# Design review: a helical minibinder against an ArsR family regulator

The starting design is an 89-residue minibinder that lies against its target, an ArsR family transcriptional regulator from Bacillota, using helices 1 and 3.

Target sequence: MRKCKFRMSKIASEFKKCKGAFIALGDETRQQIILALLESDCRGIRVGEITEKTNLSRPAVSHHLKILKEAGIINMRREGTKNYYFVDADQSQWKRILELVQLIYKAACDIKENDSRKEEPW

Starting binder: DAARAISALLDFADALARRVRRRLRRADDDDTRRRLRTLARSMPAAVAALSIEARRFRSGSSSSDFQSFLSALSTLAIRMTDAFDALAS

Backbone model:
């Protein structure tokens, strides 16, 4: 009982921290940009290449890149005067999402183990 | 394994939806009752949608299937966050 309540509070906290990332991922245009980045050089690509791959205007791409970067989904590196955008698997937001998935997985296993009366373990 | 993670999320979301419905029966103010009623309707739909899109993405893996999966995942995650907030009140 006490372990289950602690687990729910932690899960709720982690969901709140990840909400911005989930909102950023839910937009169709931002999904197209993410696909372009994932299908490209993992070191990153420039805005111009993203516009070509997505058929979006440069202002639209720049706008969505800002949103994705602020949400921690992507990052940017500078090489001279050139900016390269990439999906950053090592960012703290991706680590936070991974931790959330692990907490959910453990909670779901506890539900199955404790379902002698069809009650949730929390 | 991604399939196990999605299955676990769906099981957890179903349990959370059941808790929303139980709390709705005991809601004592109009604002809380309204939020819980909205979630009670929307969460089962979001669970069903993710279940469908996760299967399609696993079997097909098209760009369209990936986008539909992300949309379903995002919707369910947002509803779960709203449910945690509503249940805390």

All structures and binding effects described here are computed predictions, with no measurement behind them.

On binder helix 1, F12 nestles among the target's M8, I11, I104, A107 and W122, while D11 and R22 form salt bridges with target K112 and E120. Binder helix 3 runs from the target's L35 and Q31, past F22, to F15 and I11.

## The target's tail and the surface from F22 to L35

The first candidate makes R18→Y and R19→E, and predicted affinity falls. Binder position 18 has no steady contact either way, but glutamate gives up R19's packing on target W122, and binder Q67 loses its hydrogen bond to target Q31. An acid may also be poorly suited to the target's glutamate-rich tail.

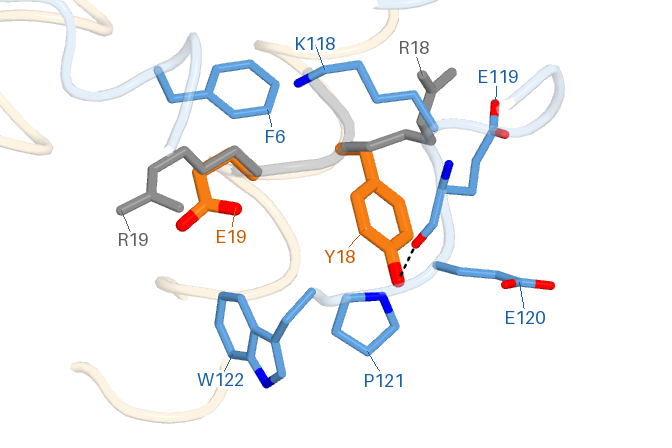
R18→Y and R19→E near target E119, E120 and W122, with old side chains gray, new ones orange and target residues blue. In every panel, a dashed line is a polar contact in that particular model; the text counts only contacts that most of the models share.

Combining R18→K with S74→G greatly underperforms in silico, yielding no reliable bound structure. Binder R18 has no steady partner to lose, whereas S74 hydrogen-bonds to the backbone of target F22. Glycine removes that hydroxyl and tends to loosen helices, making it the likelier cause.

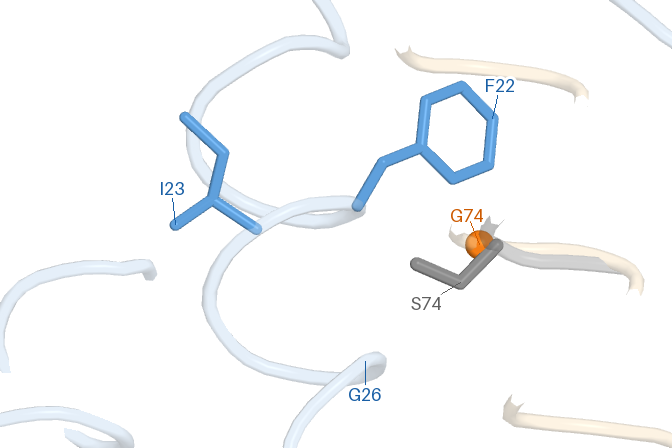
S74→G beside target F22, I23 and G26.

With Q67→N and L70→N, predicted affinity drops sharply and the binder's placement becomes uncertain. The original residues both pack on target Q31, and Q67 also reaches L35 and the E28 backbone. Short, polar asparagines probably cover this surface poorly.

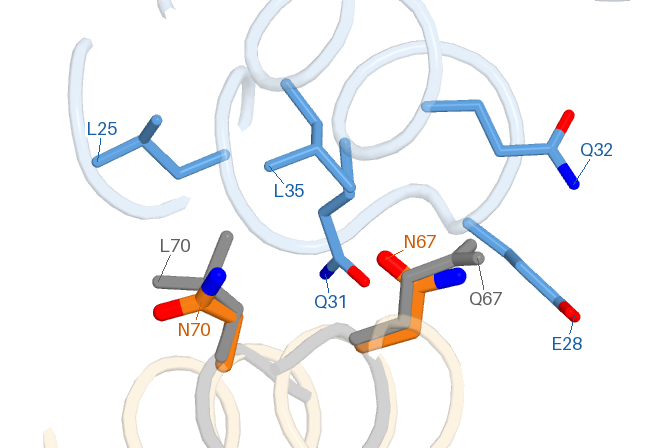
Q67→N and L70→N around target E28, Q31 and L35.

## Target K112 and the helix 3 contacts

D11→Y alone is predicted to destabilize the complex. The binder's salt bridge to target K112 gives way to ring packing on I111 and K112, which suggests that the charge pair is worth more here than added surface.

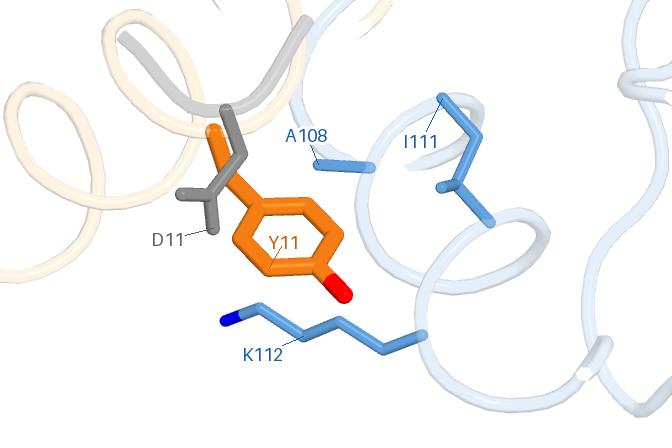
D11→Y beside target A108, I111 and K112.

A candidate carrying R18→L and L70→Y is predicted to bind far more weakly, with no trustworthy docked arrangement. Tyrosine may be too bulky where binder L70 meets target Q31, though the change at 18 cannot be ruled out.

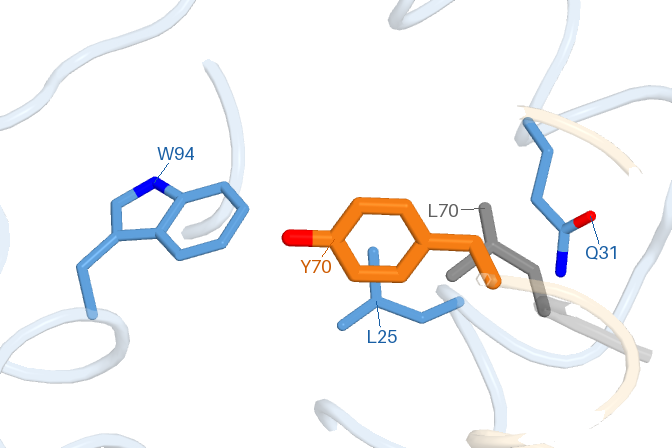
L70→Y near target L25, Q31 and W94.

R4→K together with F66→V is predicted to destabilize the complex severely. Binder position 4 only grazes target Y105 in either form. Valine still touches target L35, but is smaller and less helix-friendly than phenylalanine, a plausible source of the loss. Binder Q67 also loses its hydrogen bond to target Q31, while L16 gains packing on target W122.

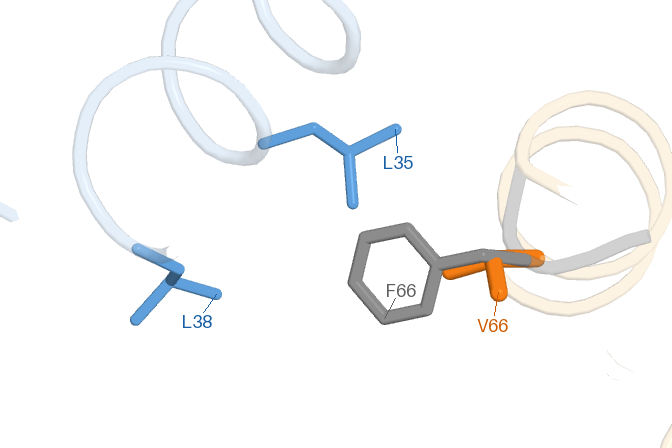
F66→V beside target L35 and L38.

## Around target W122 and F22

Predicted affinity plunges with L16→F and A77→L, and no dependable complex emerges. In the best design so far, binder L16 brushes target W122 and A77 sits against target F22. Either enlargement could crowd the interface.

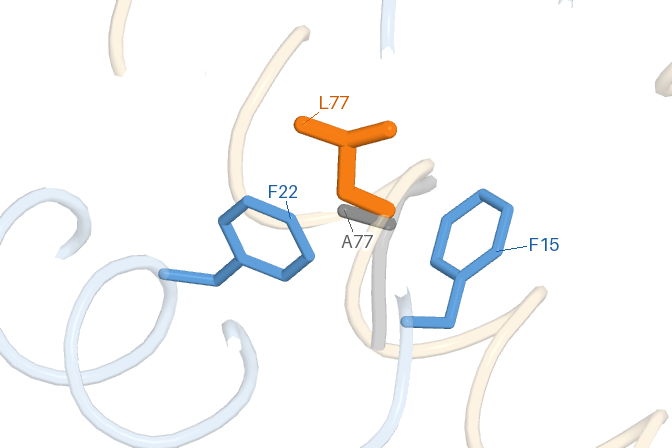
A77→L near target F15 and F22.

Pairing L16→F with S74→D also underperforms badly in silico, again without a credible binding geometry. Aspartate would put a charge where the binder's serine bonds to the target F22 backbone, but the phenylalanine shared with the previous candidate could explain both results.

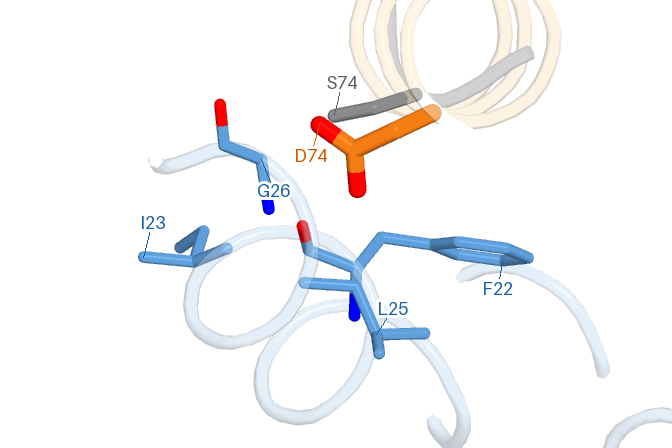
S74→D among target F22, I23, L25 and G26.

## Target V101, K19 and Q31

With A5→Y and D82→N, the binder is predicted to bind more tightly, and both changes carry forward. Binder A5 scarcely reaches target V101, whereas tyrosine packs on V101 and Y105. Asparagine gives up the salt bridge to target K19, and binder T81 gains contact with target F15. The new aromatic packing is the likely benefit, although neither change is tested alone.

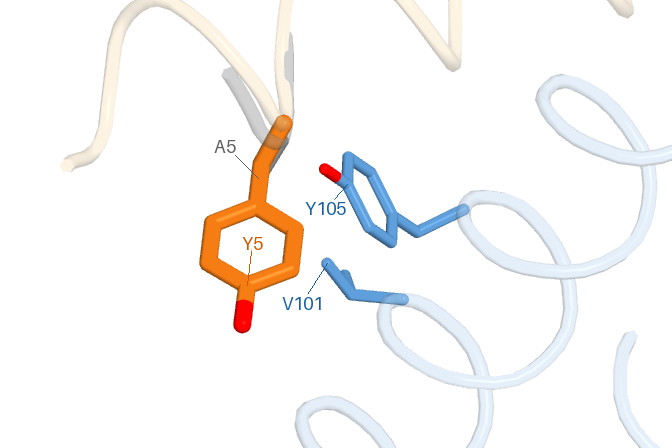
A5→Y beside target V101 and Y105.

Q67→L is predicted to stabilize the complex further and joins the best design so far. Leucine trades glutamine's hydrogen bonds for packing on target Q31, Q32 and L35, so nonpolar coverage appears to matter more here.

Contacts shift along the helix. Binder S63 gains a hydrogen bond to target E39, F66 reaches target L38, and D85 pairs with target K19. Meanwhile binder S71, S74 and I78 lose their respective contacts with target Q31, the F22 backbone and I23.

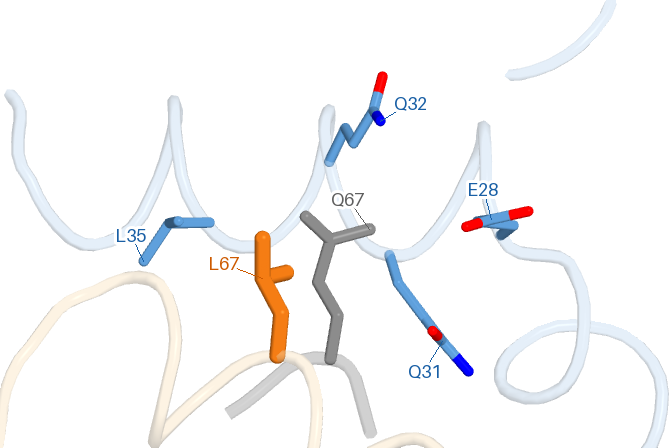
Q67→L among target E28, Q31, Q32 and L35.

## The flanks of helices 1 and 3

A15→P causes a large fall in predicted affinity. Both binder residues pack on target W122, so the contacts do not explain it. Proline lacks a backbone NH and probably distorts helix 1.

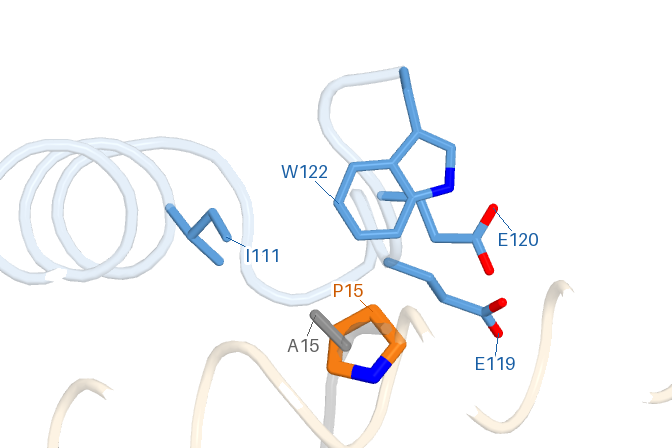
A15→P near target I111, E120 and W122.

The candidate with D11→F and S74→L is predicted to bind much more weakly. Phenylalanine packs on target A108, I111 and K112 but forfeits the salt bridge, as tyrosine did. Binder S74, which now touches target L25 and hydrogen-bonds to Q31, becomes a leucine against target F22, L25, G26 and Q31. Binder F66 loses target L38. The extra packing apparently cannot repay the lost polar interactions.

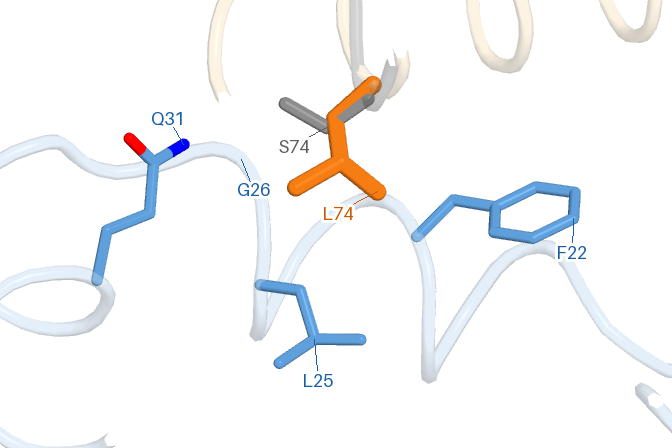
S74→L among target F22, L25, G26 and Q31.

R4→E leaves predicted affinity essentially unchanged and is not kept. Either side chain only skims target Y105. This tolerance of charge reversal points to F66→V as the costlier partner of the earlier R4→K.

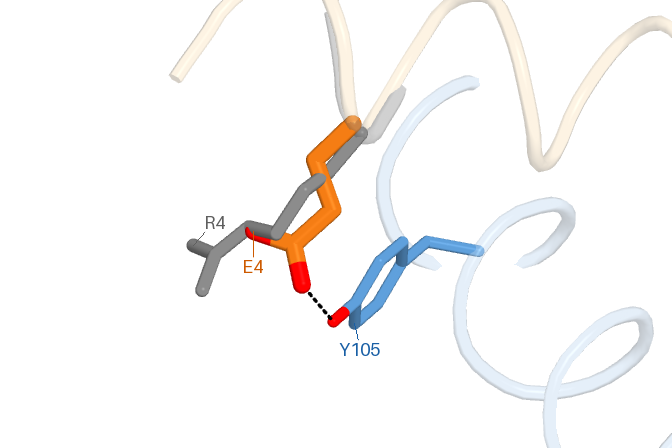
R4→E near target Y105.

## Target I104 and the surface from F22 to E39

Making L9→I and L16→W lowers predicted affinity steeply. Isoleucine keeps the contact with target I104, but tryptophan packs on target M8 in place of W122. Binder R4, A8 and F12 gain contacts, yet D11 loses its salt bridge, F12 loses target A107 and F84 loses target I11. The large ring may be shifting the binder out of position.

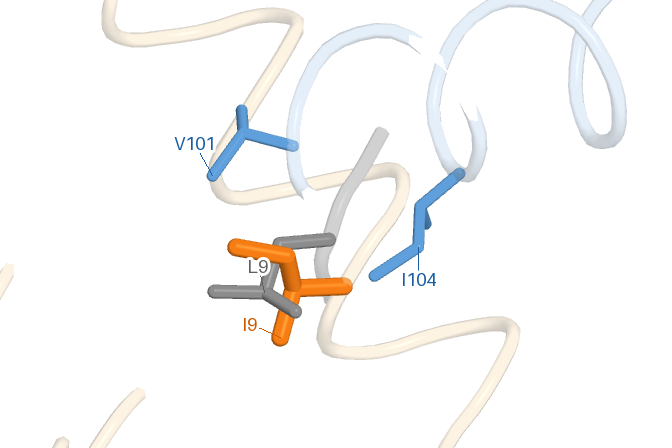
L9→I beside target V101 and I104.

The combination of L9→F and L73→F outperforms the best design so far in silico, and both are retained. Binder F9 stays on target I104, and Y5 now also reaches target Q102. Binder L73 has no steady target contact, while F73 packs on target F22. That ring pairing is an appealing explanation, but the changes may share the credit.

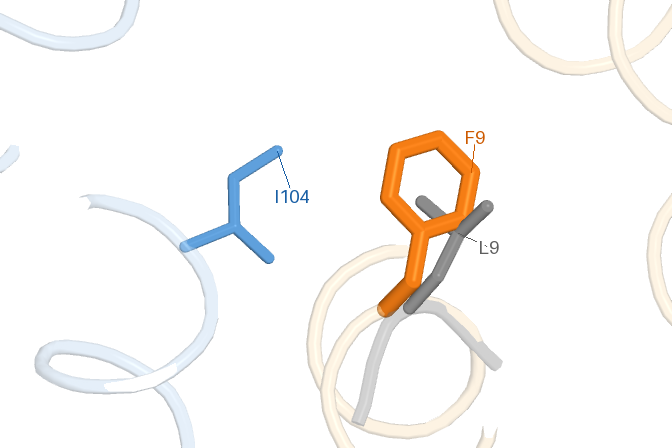
L9→F against target I104.

V47→I with S63→R makes no appreciable difference to predicted affinity, so neither is adopted. Binder position 47, on helix 2, has no steady target contact before or after. Arginine keeps serine's packing on target L35 and replaces its hydrogen bond to E39 with packing and a salt bridge, perhaps too exposed to add much.

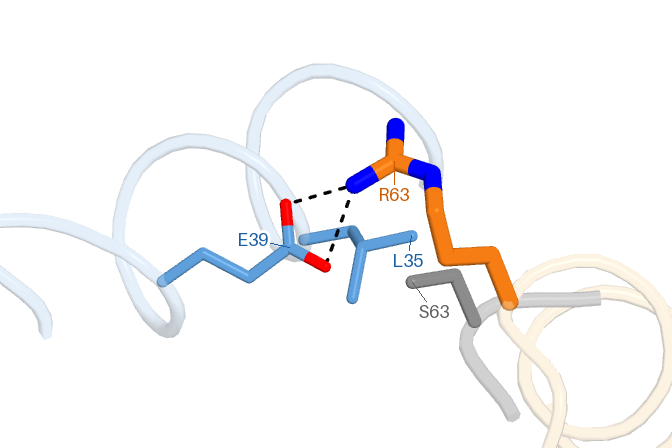
S63→R beside target L35 and E39.

## What the target wants from a binder

The best design overall carries A5→Y, L9→F, Q67→L, L73→F and D82→N. It is predicted to bind far more tightly than the start, with a confidently modelled interface.

Final binder: DAARYISAFLDFADALARRVRRRLRRADDDDTRRRLRTLARSMPAAVAALSIEARRFRSGSSSSDFLSFLSAFSTLAIRMTNAFDALAS

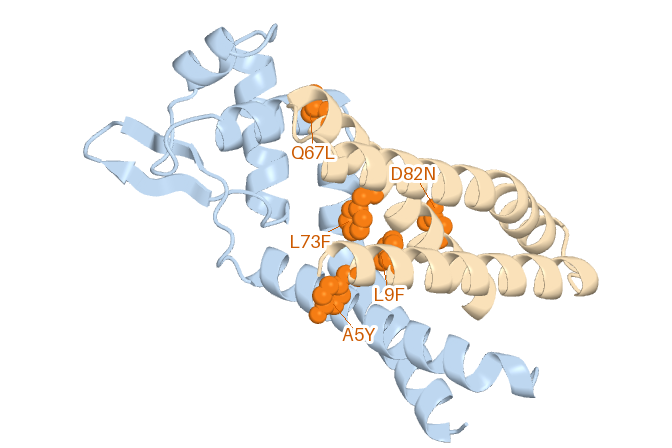
The final complex, with the target pale blue, the binder pale orange and side chains that differ from the start as orange spheres.

On binder helix 1, the predictions favor aromatics at 5 and 9 over the target's V101 to Y105 surface, and an aspartate at 11 facing target K112. They also favor keeping A15, L16 and R19 against target W122. Binder F12 and F84 look like hydrophobic anchors around target I11, though neither is varied.

On binder helix 3, they favor F66, L67 and L70 across target Q31, L35 and L38, phenylalanine at 73 against target F22, and small residues at 74 (serine) and 77 (alanine). In the final model, binder D85 supplies the acid for target K19, and R18 pairs with target E120. Binder positions 4 and 63 appear tolerant.

The predictions argue against proline at binder position 15 and a ring at 11. Less certainly, since these changes come in pairs, they discourage aromatics at 16, an acid at 19, shrinking 66, and replacing L70, S74 or A77. Added bulk seems to help where it reaches uncovered nonpolar surface without displacing the contacts already there.